# Designing a minibinder against a bacterial peroxiredoxin

Target sequence: MLQIGDQAPDFTLKTTTGDSFRLSEQRGQRAIVLYFYPKDDTPGCTAEACSFRDQYQDFQDLGAEVVGVSSDSEASHQKFTQKHRLPFPLLADVGGQVRKLYEVPRALLGLLPGRVTFVIDKEGMIRYIFNSMNRATDHVETAKKVLAELNQA

Starting binder, 94 residues: SMTFRDAMRRPFFRSLLYRLARRILELVEEEGRSYRSLRAQVRRELQDAFPQYIPPSVGIAPTLLEDSLRFVRRRFRRLWRASEGRGGSRDPMQ

Co-folded model of the target and the binder:
């Protein structure tokens, strides 16, 4: 099971523009807030994405990038990004392989992917895991709090 | 709060409710799971997953789930009858 202190599993996924994102290429450069969400353009996911957007400068000031992951297509991510003017990448985990690799739980008898945020430091180590379906915007506040604490050490 | 009609206008949520109702029926028939227990669990998880659609204070999630199960049962009753010769299944909604 993935735990705080584990190295975050590496993966490569396509962004909204078709470019590749590889997690291990971020090591040494920045912390990563990797958040898994159930589905583009649903109320909870929209609230979460918009809260990350509204606080995006804070994450940049803390030396972090925000990266969203769902099993929606690149085309769906493009529409969701454009509709809400999201300044951070959304990764297309079509087939759910990266979600499975990160052991993101499921709800509704396995039919709804869960909502989990990982805070990954510059060295690629998992420093925090926040798992909550109904507290969508708390993922944003919790990630900021953890990053602020890491920067104080 | 969201009505059942409002929810069904959202393709993702409509599809989710449909698949969820089918999954409940499968678990009851194939594994002998308690319909009431599954319904209670799913009701709580729907409210948890979609609080903007289904505020906990109104209890609308039971109505949405019940309407979805009724809807699915009507559409799959013919398939249910066609399968009775193979396994002796009954209507899991009872």
């Amino acid at each position: 099971m993935l735990q705080i202190g584990d190295q975050a599993p590496d993966f490569t996924l396509k962004t909204t523009t078709g470019d590749s994102f590889r997690l291990s290429e971020q090591r040494g450069q920045r912390a990563i807030v990797l958040y898994f969400y159930p589905k583009d353009d649903t109320p909870g996911c929209t609230a979460e994405a918009c809260s990350f957007r509204d606080q995006y400068q804070d994450f940049q000031d803390l030396g972090a990038e925000v990266v969203g992951v769902s099993s929606d297509s690149e085309a769906s991510h493009q529409k969701f990004t454009q509709k809400h003017r999201l300044p951070f990448p959304l990764l297309a985990d079509v087939g759910g392989q990266v979600r499975k690799l990160y052991e993101v739980p499921r709800a509704l008898l396995g039919l709804l992917p869960g909502r989990v945020t990982f805070v990954i430091d510059k060295e690629g180590m998992i420093r925090y895991i926040f798992n909550s379906m109904n507290r969508a915007t708390d993922h944003v506040e919790t990630a900021k709090k953890v990053l602020a604490e890491l920067n104080q050490a | 709060s969201m009505t059942f009609r409002d929810a069904m206008r959202r393709p993702f949520f409509r599809s989710l409710l449909y698949r969820l109702a089918r999954r409940i029926l499968e678990l009851v028939e194939e594994e002998g799971r308690s319909y009431r227990s599954l319904r209670a669990q799913v009701r709580r998880e729907l409210q948890d997953a979609f609080p903007q659609y289904i505020p906990p204070s109104v209890g609308i999630a039971p109505t949405l789930l019940e309407d979805s199960l009724r809807f699915v049962r009507r559409r799959f009753r013919r398939l249910w009858r066609a399968s009775e010769g193979r396994g002796g299944s009954r209507d899991p909604m009872q």

The target is a bacterial thioredoxin-dependent peroxiredoxin, possibly a single domain of the full protein. The site includes a greasy loop carrying L108, L109, L111 and L112, the loop residues M133 and N134, and a stretch from P38 to C45 that leads into a helix, with R115 on a strand nearby. The starting binder lays its helices 2 and 3 against the leucines, and helix 3 continues toward the target's N134 and P43.

All structures and effects here come from computer modelling, and none has been checked by experiment. Each round tests a replacement in the binder against the baseline, the best design so far.

## Round 1: A49G

The predicted effect of A49G is neutral. In helix 3, A49 rests against the target's M133, whereas glycine has no side chain and makes no lasting contact. Elsewhere, the binder's F12 and F50 lose contacts, while its L16 and L38 reach the leucine loop and its Q52 gains a hydrogen bond to the target's T42. These changes may offset one another. The starting design remains the baseline.

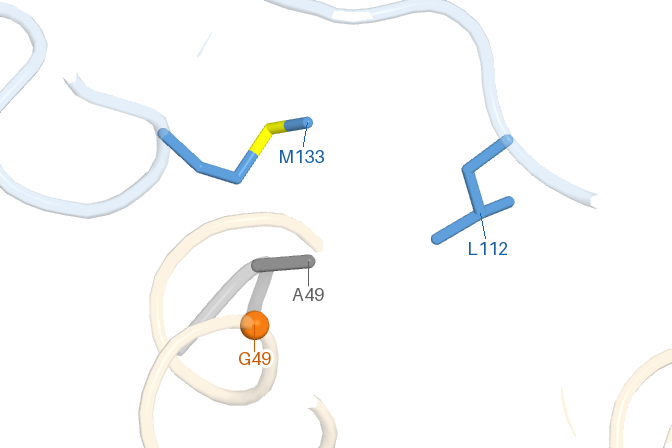
A49G beside the target's L112 and M133, with the old side chain in gray, the new one in orange and target residues in blue. In every panel, a dashed line is a polar contact in that particular model; the description keeps to bonds found in a majority of the models.

## Round 2: Y18R

Y18R makes no appreciable predicted difference and is not kept. Neither residue at this helix 2 position stays in contact with the target, which probably explains why a positive charge can stand in for an aromatic ring. The binder's F50 loses touch with the target's L112 at no evident cost.

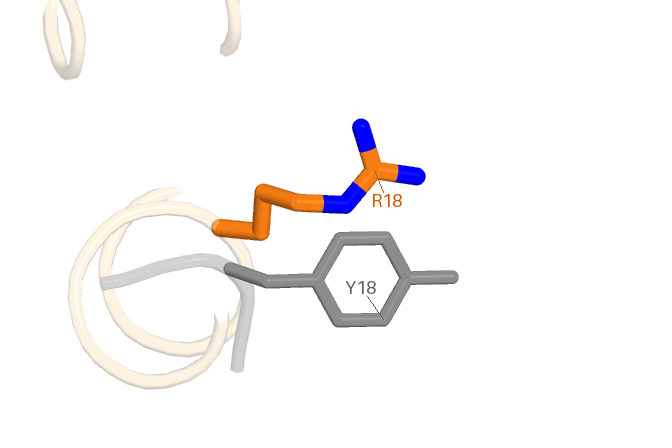
Y18R, with no target residue near enough to be drawn.

## Round 3: E45A

For E45A, the predicted effect is negative. The binder's E45, in helix 3, lies against the target's L108 and hydrogen-bonds to its backbone. Alanine keeps the nonpolar contact but cannot make that bond. The pose shifts, and the binder's L16, L20 and L27 lose contacts with the leucine loop, although its R19 and Q52 find new hydrogen bonds. The glutamate likely holds the helices in register with the loop, and it stays.

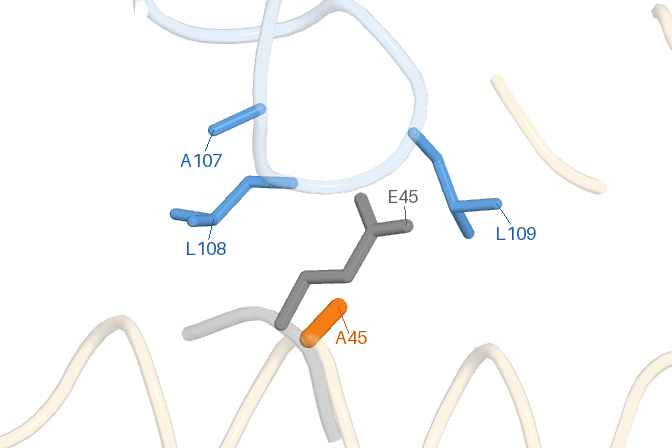
E45A beside the target's A107, L108 and L109.

## Round 4: E84G

E84G has a positive predicted effect and becomes the baseline. Position 84 is in a binder loop, and neither residue there makes a lasting target contact. The gains appear at the binder's Q52, which now touches the target's P38, hydrogen-bonds to T42 and forms a backbone-to-backbone hydrogen bond with G44. Meanwhile, the binder's L16 loses the target's L111 and its F50 loses L112. Better seating of Q52 may account for the improvement, but the contacts do not show how a distant glycine brings it about.

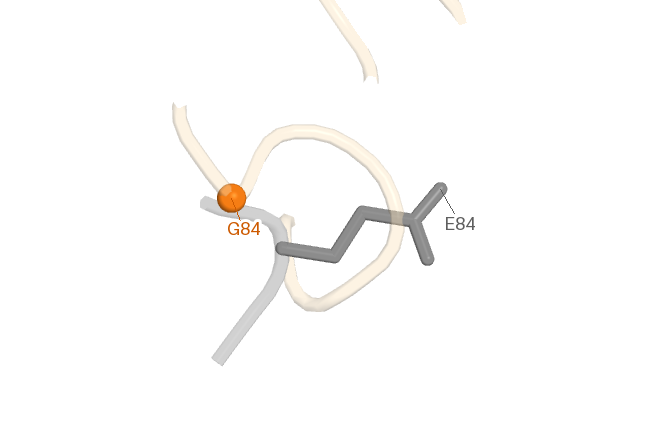
E84G, with the old binder laid onto the new pose and no target residue near enough to be drawn.

## Round 5: Q52Y

With Q52Y the predicted effect is negative, so glutamine stays. In the baseline, this helix 3 residue hydrogen-bonds to the target's T42 and R115 and pairs its backbone with G44. Tyrosine presses against the target's P38, K39, T42 and L112 but keeps none of those bonds, and the binder's R19 leaves L111. The spot appears to favor a slim amide that can donate and accept hydrogen bonds over a bulky ring.

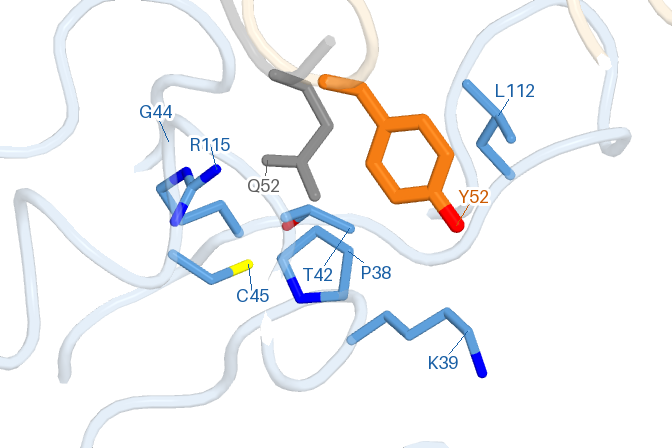
Q52Y among the target's P38, K39, T42, G44, C45, L112 and R115.

## Round 6: I54L

The predicted effect of I54L is negative, and isoleucine is retained. In the loop after helix 3, I54 only grazes the target's P43, and leucine has no stable contact. The binder's D48 and P51 also come away from the target's N134, which costs the D48 hydrogen bond. Isoleucine branches closer to the backbone than leucine, so it may help shape the loop and position the adjoining helix.

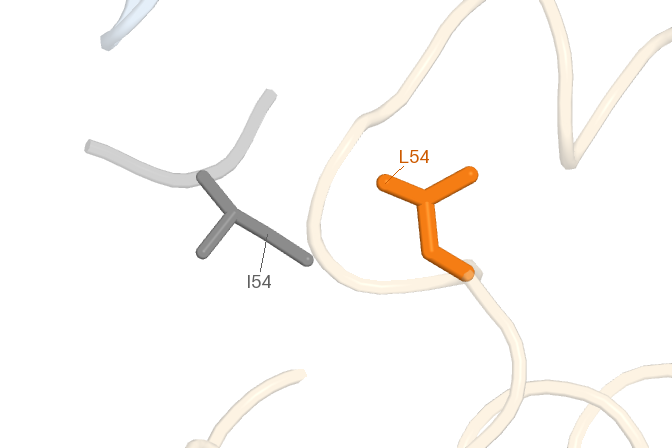
I54L, with the old binder laid onto the new pose and no target residue near enough to be drawn.

## Round 7: P51H

P51H gives a positive predicted effect and joins E84G in the baseline. P51, in helix 3, touches the target's N134 and has a backbone hydrogen bond with G44, while histidine merely brushes P43. Elsewhere, the binder's F12 gains contact with the target's L112, L16 with L111, and Q52 with G44. The binder's E45 loses a hydrogen bond to the target's L109 backbone, and Q52 leaves P38. Since histidine does so little directly, the benefit may come from removing proline's constraint on the helix.

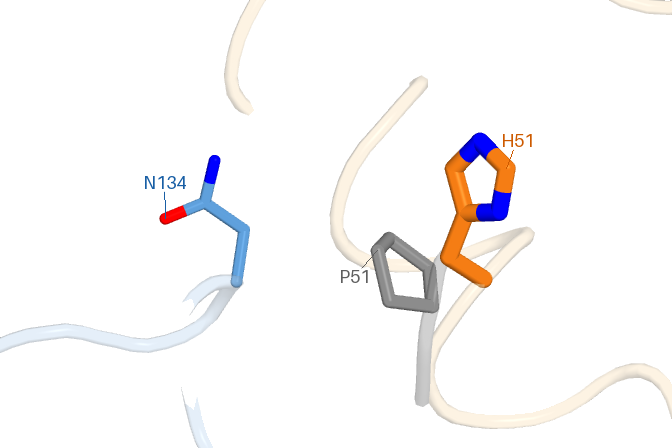
P51H near the target's N134.

## Round 8: R23K

R23K is neutral in its predicted effect and is not carried forward. From helix 2, R23 lies along the target's L109 and L111 and hydrogen-bonds to the L109 backbone. Lysine retains only the nonpolar contact with L109. Its positive charge and long aliphatic stem seem to suffice, suggesting that arginine's hydrogen bond is dispensable.

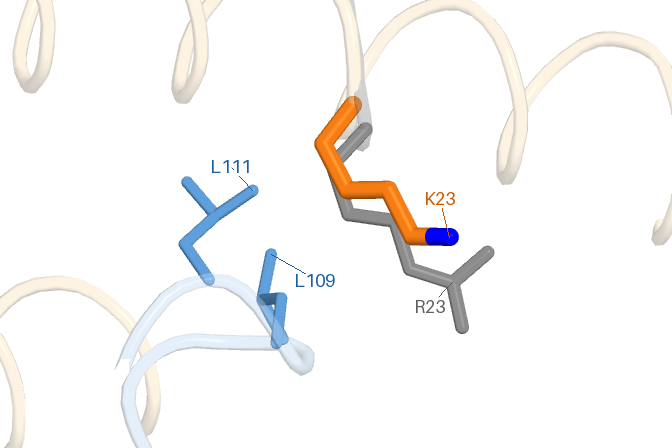
R23K beside the target's L109 and L111.

## Round 9: Q41S

Q41S leaves the prediction essentially unchanged, and the baseline stands. Q41 in helix 3 just skims the target's L109, and the shorter serine makes no consistent contact. A polar side chain at the rim of a greasy patch probably has little to contribute in either form.

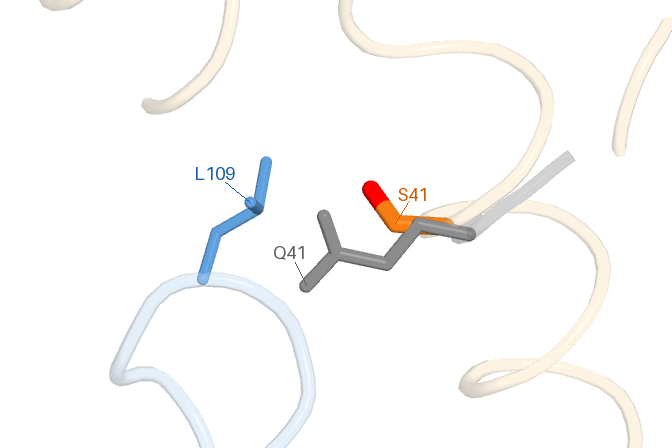
Q41S near the target's L109.

## Round 10: L27Q

The predicted effect of L27Q is also neutral, so it is set aside. L27 in helix 2 sits against the target's L109, which the polar glutamine only brushes. The binder's P56 also loses the target's P43. Other binder residues, including L20 and R23, still cover L109, which may be why the change is tolerated.

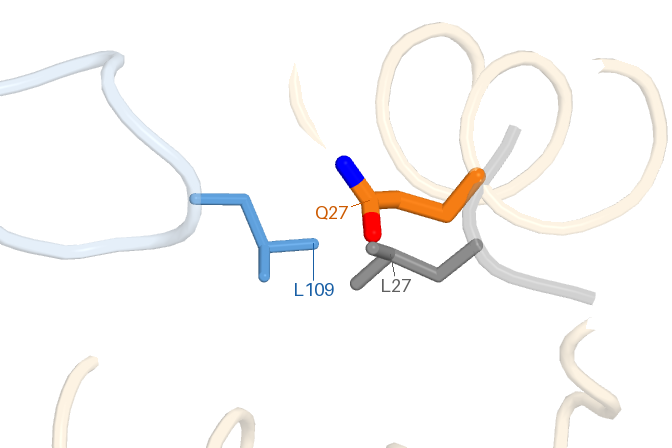
L27Q near the target's L109.

## Round 11: V42M

V42M brings no clear predicted gain or loss, and valine stays. The binder's V42, in helix 3, touches the target's L109, whereas the longer, more flexible methionine makes only glancing contact with L108. The binder's E45 regains its hydrogen bond to the target's L109 backbone, possibly making up for the lost packing.

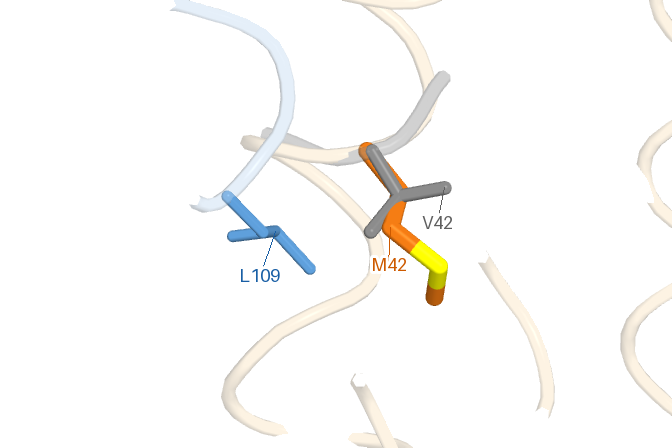
V42M near the target's L109.

## Round 12: A49G

On the E84G/P51H baseline, A49G has a negative predicted effect and is dropped. Alanine now grazes the target's L112, and glycine lightly touches M133 and N134. The binder's F12 moves from the target's L112 to K39 and T42, L16 loses L112, and R19 loses L111, while E45 picks up A107.

Glycine tends to loosen a helix, which could disturb the fit. In round 1, the same replacement is neutral and brings L16 onto L112, so its cost appears to depend on how the rest of the binder is seated.

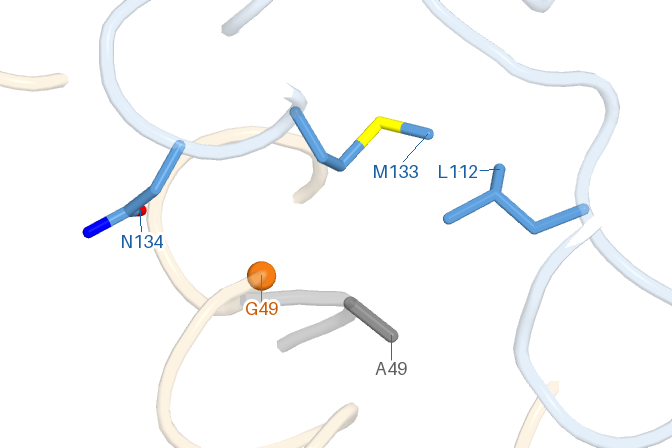
A49G beside the target's L112, M133 and N134.

## Round 13: P56K

For P56K the predicted effect is negligible, and the baseline is unchanged. P56, in the loop after helix 3, rests on the target's P43, while lysine forms no persistent contact. As round 10 also suggests, this contact between prolines seems to add little.

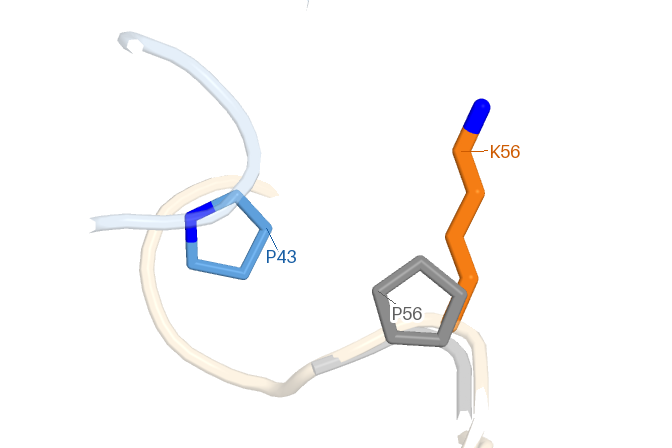
P56K near the target's P43.

## Round 14: Q52F

Q52F has a strongly negative predicted effect and is discarded. Phenylalanine lies against the target's P38, T42 and C45, but glutamine's hydrogen bonds to T42, R115 and the G44 backbone all disappear. The binder's P56 also leaves the target's P43. As with tyrosine, ring packing apparently cannot make up for the polar network. The larger penalty may reflect the lack of any polar group on this ring, though the two rounds have different baselines.

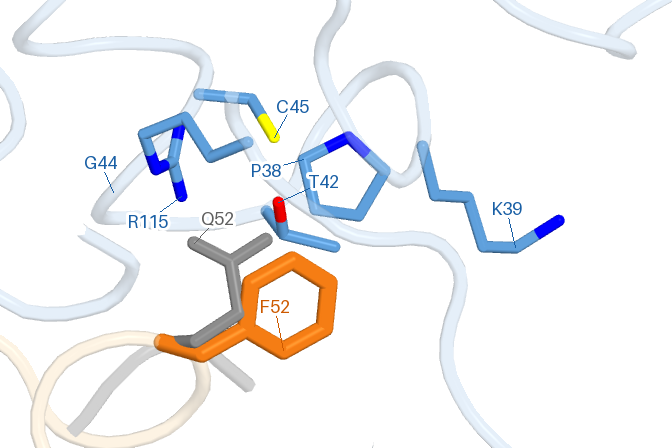
Q52F among the target's P38, K39, T42, G44, C45 and R115.

## Round 15: R19Y

R19Y comes out neutral in predicted effect and is not adopted. Both side chains at this helix 2 position lie against the target's L111. A tyrosine ring and an arginine stem each offer nonpolar surface, which seems to matter more here than charge.

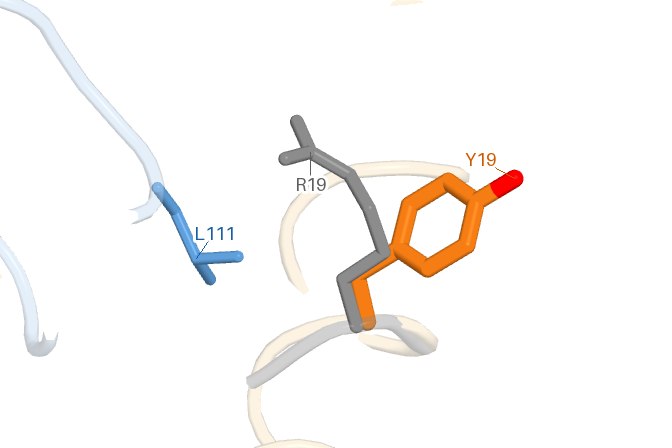
R19Y beside the target's L111.

## Final design

The best design overall is P51H/E84G. It is predicted to be far better than the start, and its interface is modelled with confidence.

Final sequence: SMTFRDAMRRPFFRSLLYRLARRILELVEEEGRSYRSLRAQVRRELQDAFHQYIPPSVGIAPTLLEDSLRFVRRRFRRLWRASGGRGGSRDPMQ

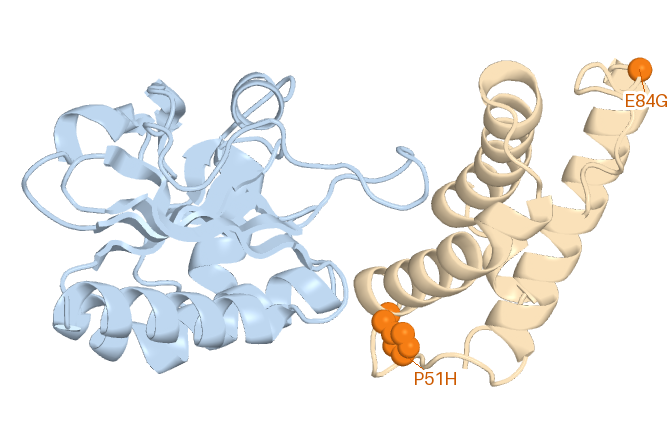
The whole final complex, with the target in pale blue, the binder in pale orange and the side chains that differ from the start as orange spheres.

## What this target wants

The predictions favor a nonpolar face against the target's leucine loop, held in place by hydrogen bonds. The binder's F12, L16, L20 and L46 supply much of that face, and Y53 meets the target's T42 and L112, although no round replaces any of them. The clearest preferences are for glutamine at binder position 52, bonding to the target's T42, G44 and R115, and glutamate at position 45, bonding to the target's L108 backbone. The binder's D48, also untested, adds a hydrogen bond to the target's N134.

Binder positions 18, 19, 23, 27, 41, 42 and 56 each tolerate the replacement tried, without gain. The predictions favor histidine over proline at 51 and glycine over glutamate at 84, both probably for indirect reasons. They argue against aromatic rings at 52, alanine at 45, leucine in place of I54 and, in the final design, glycine at 49.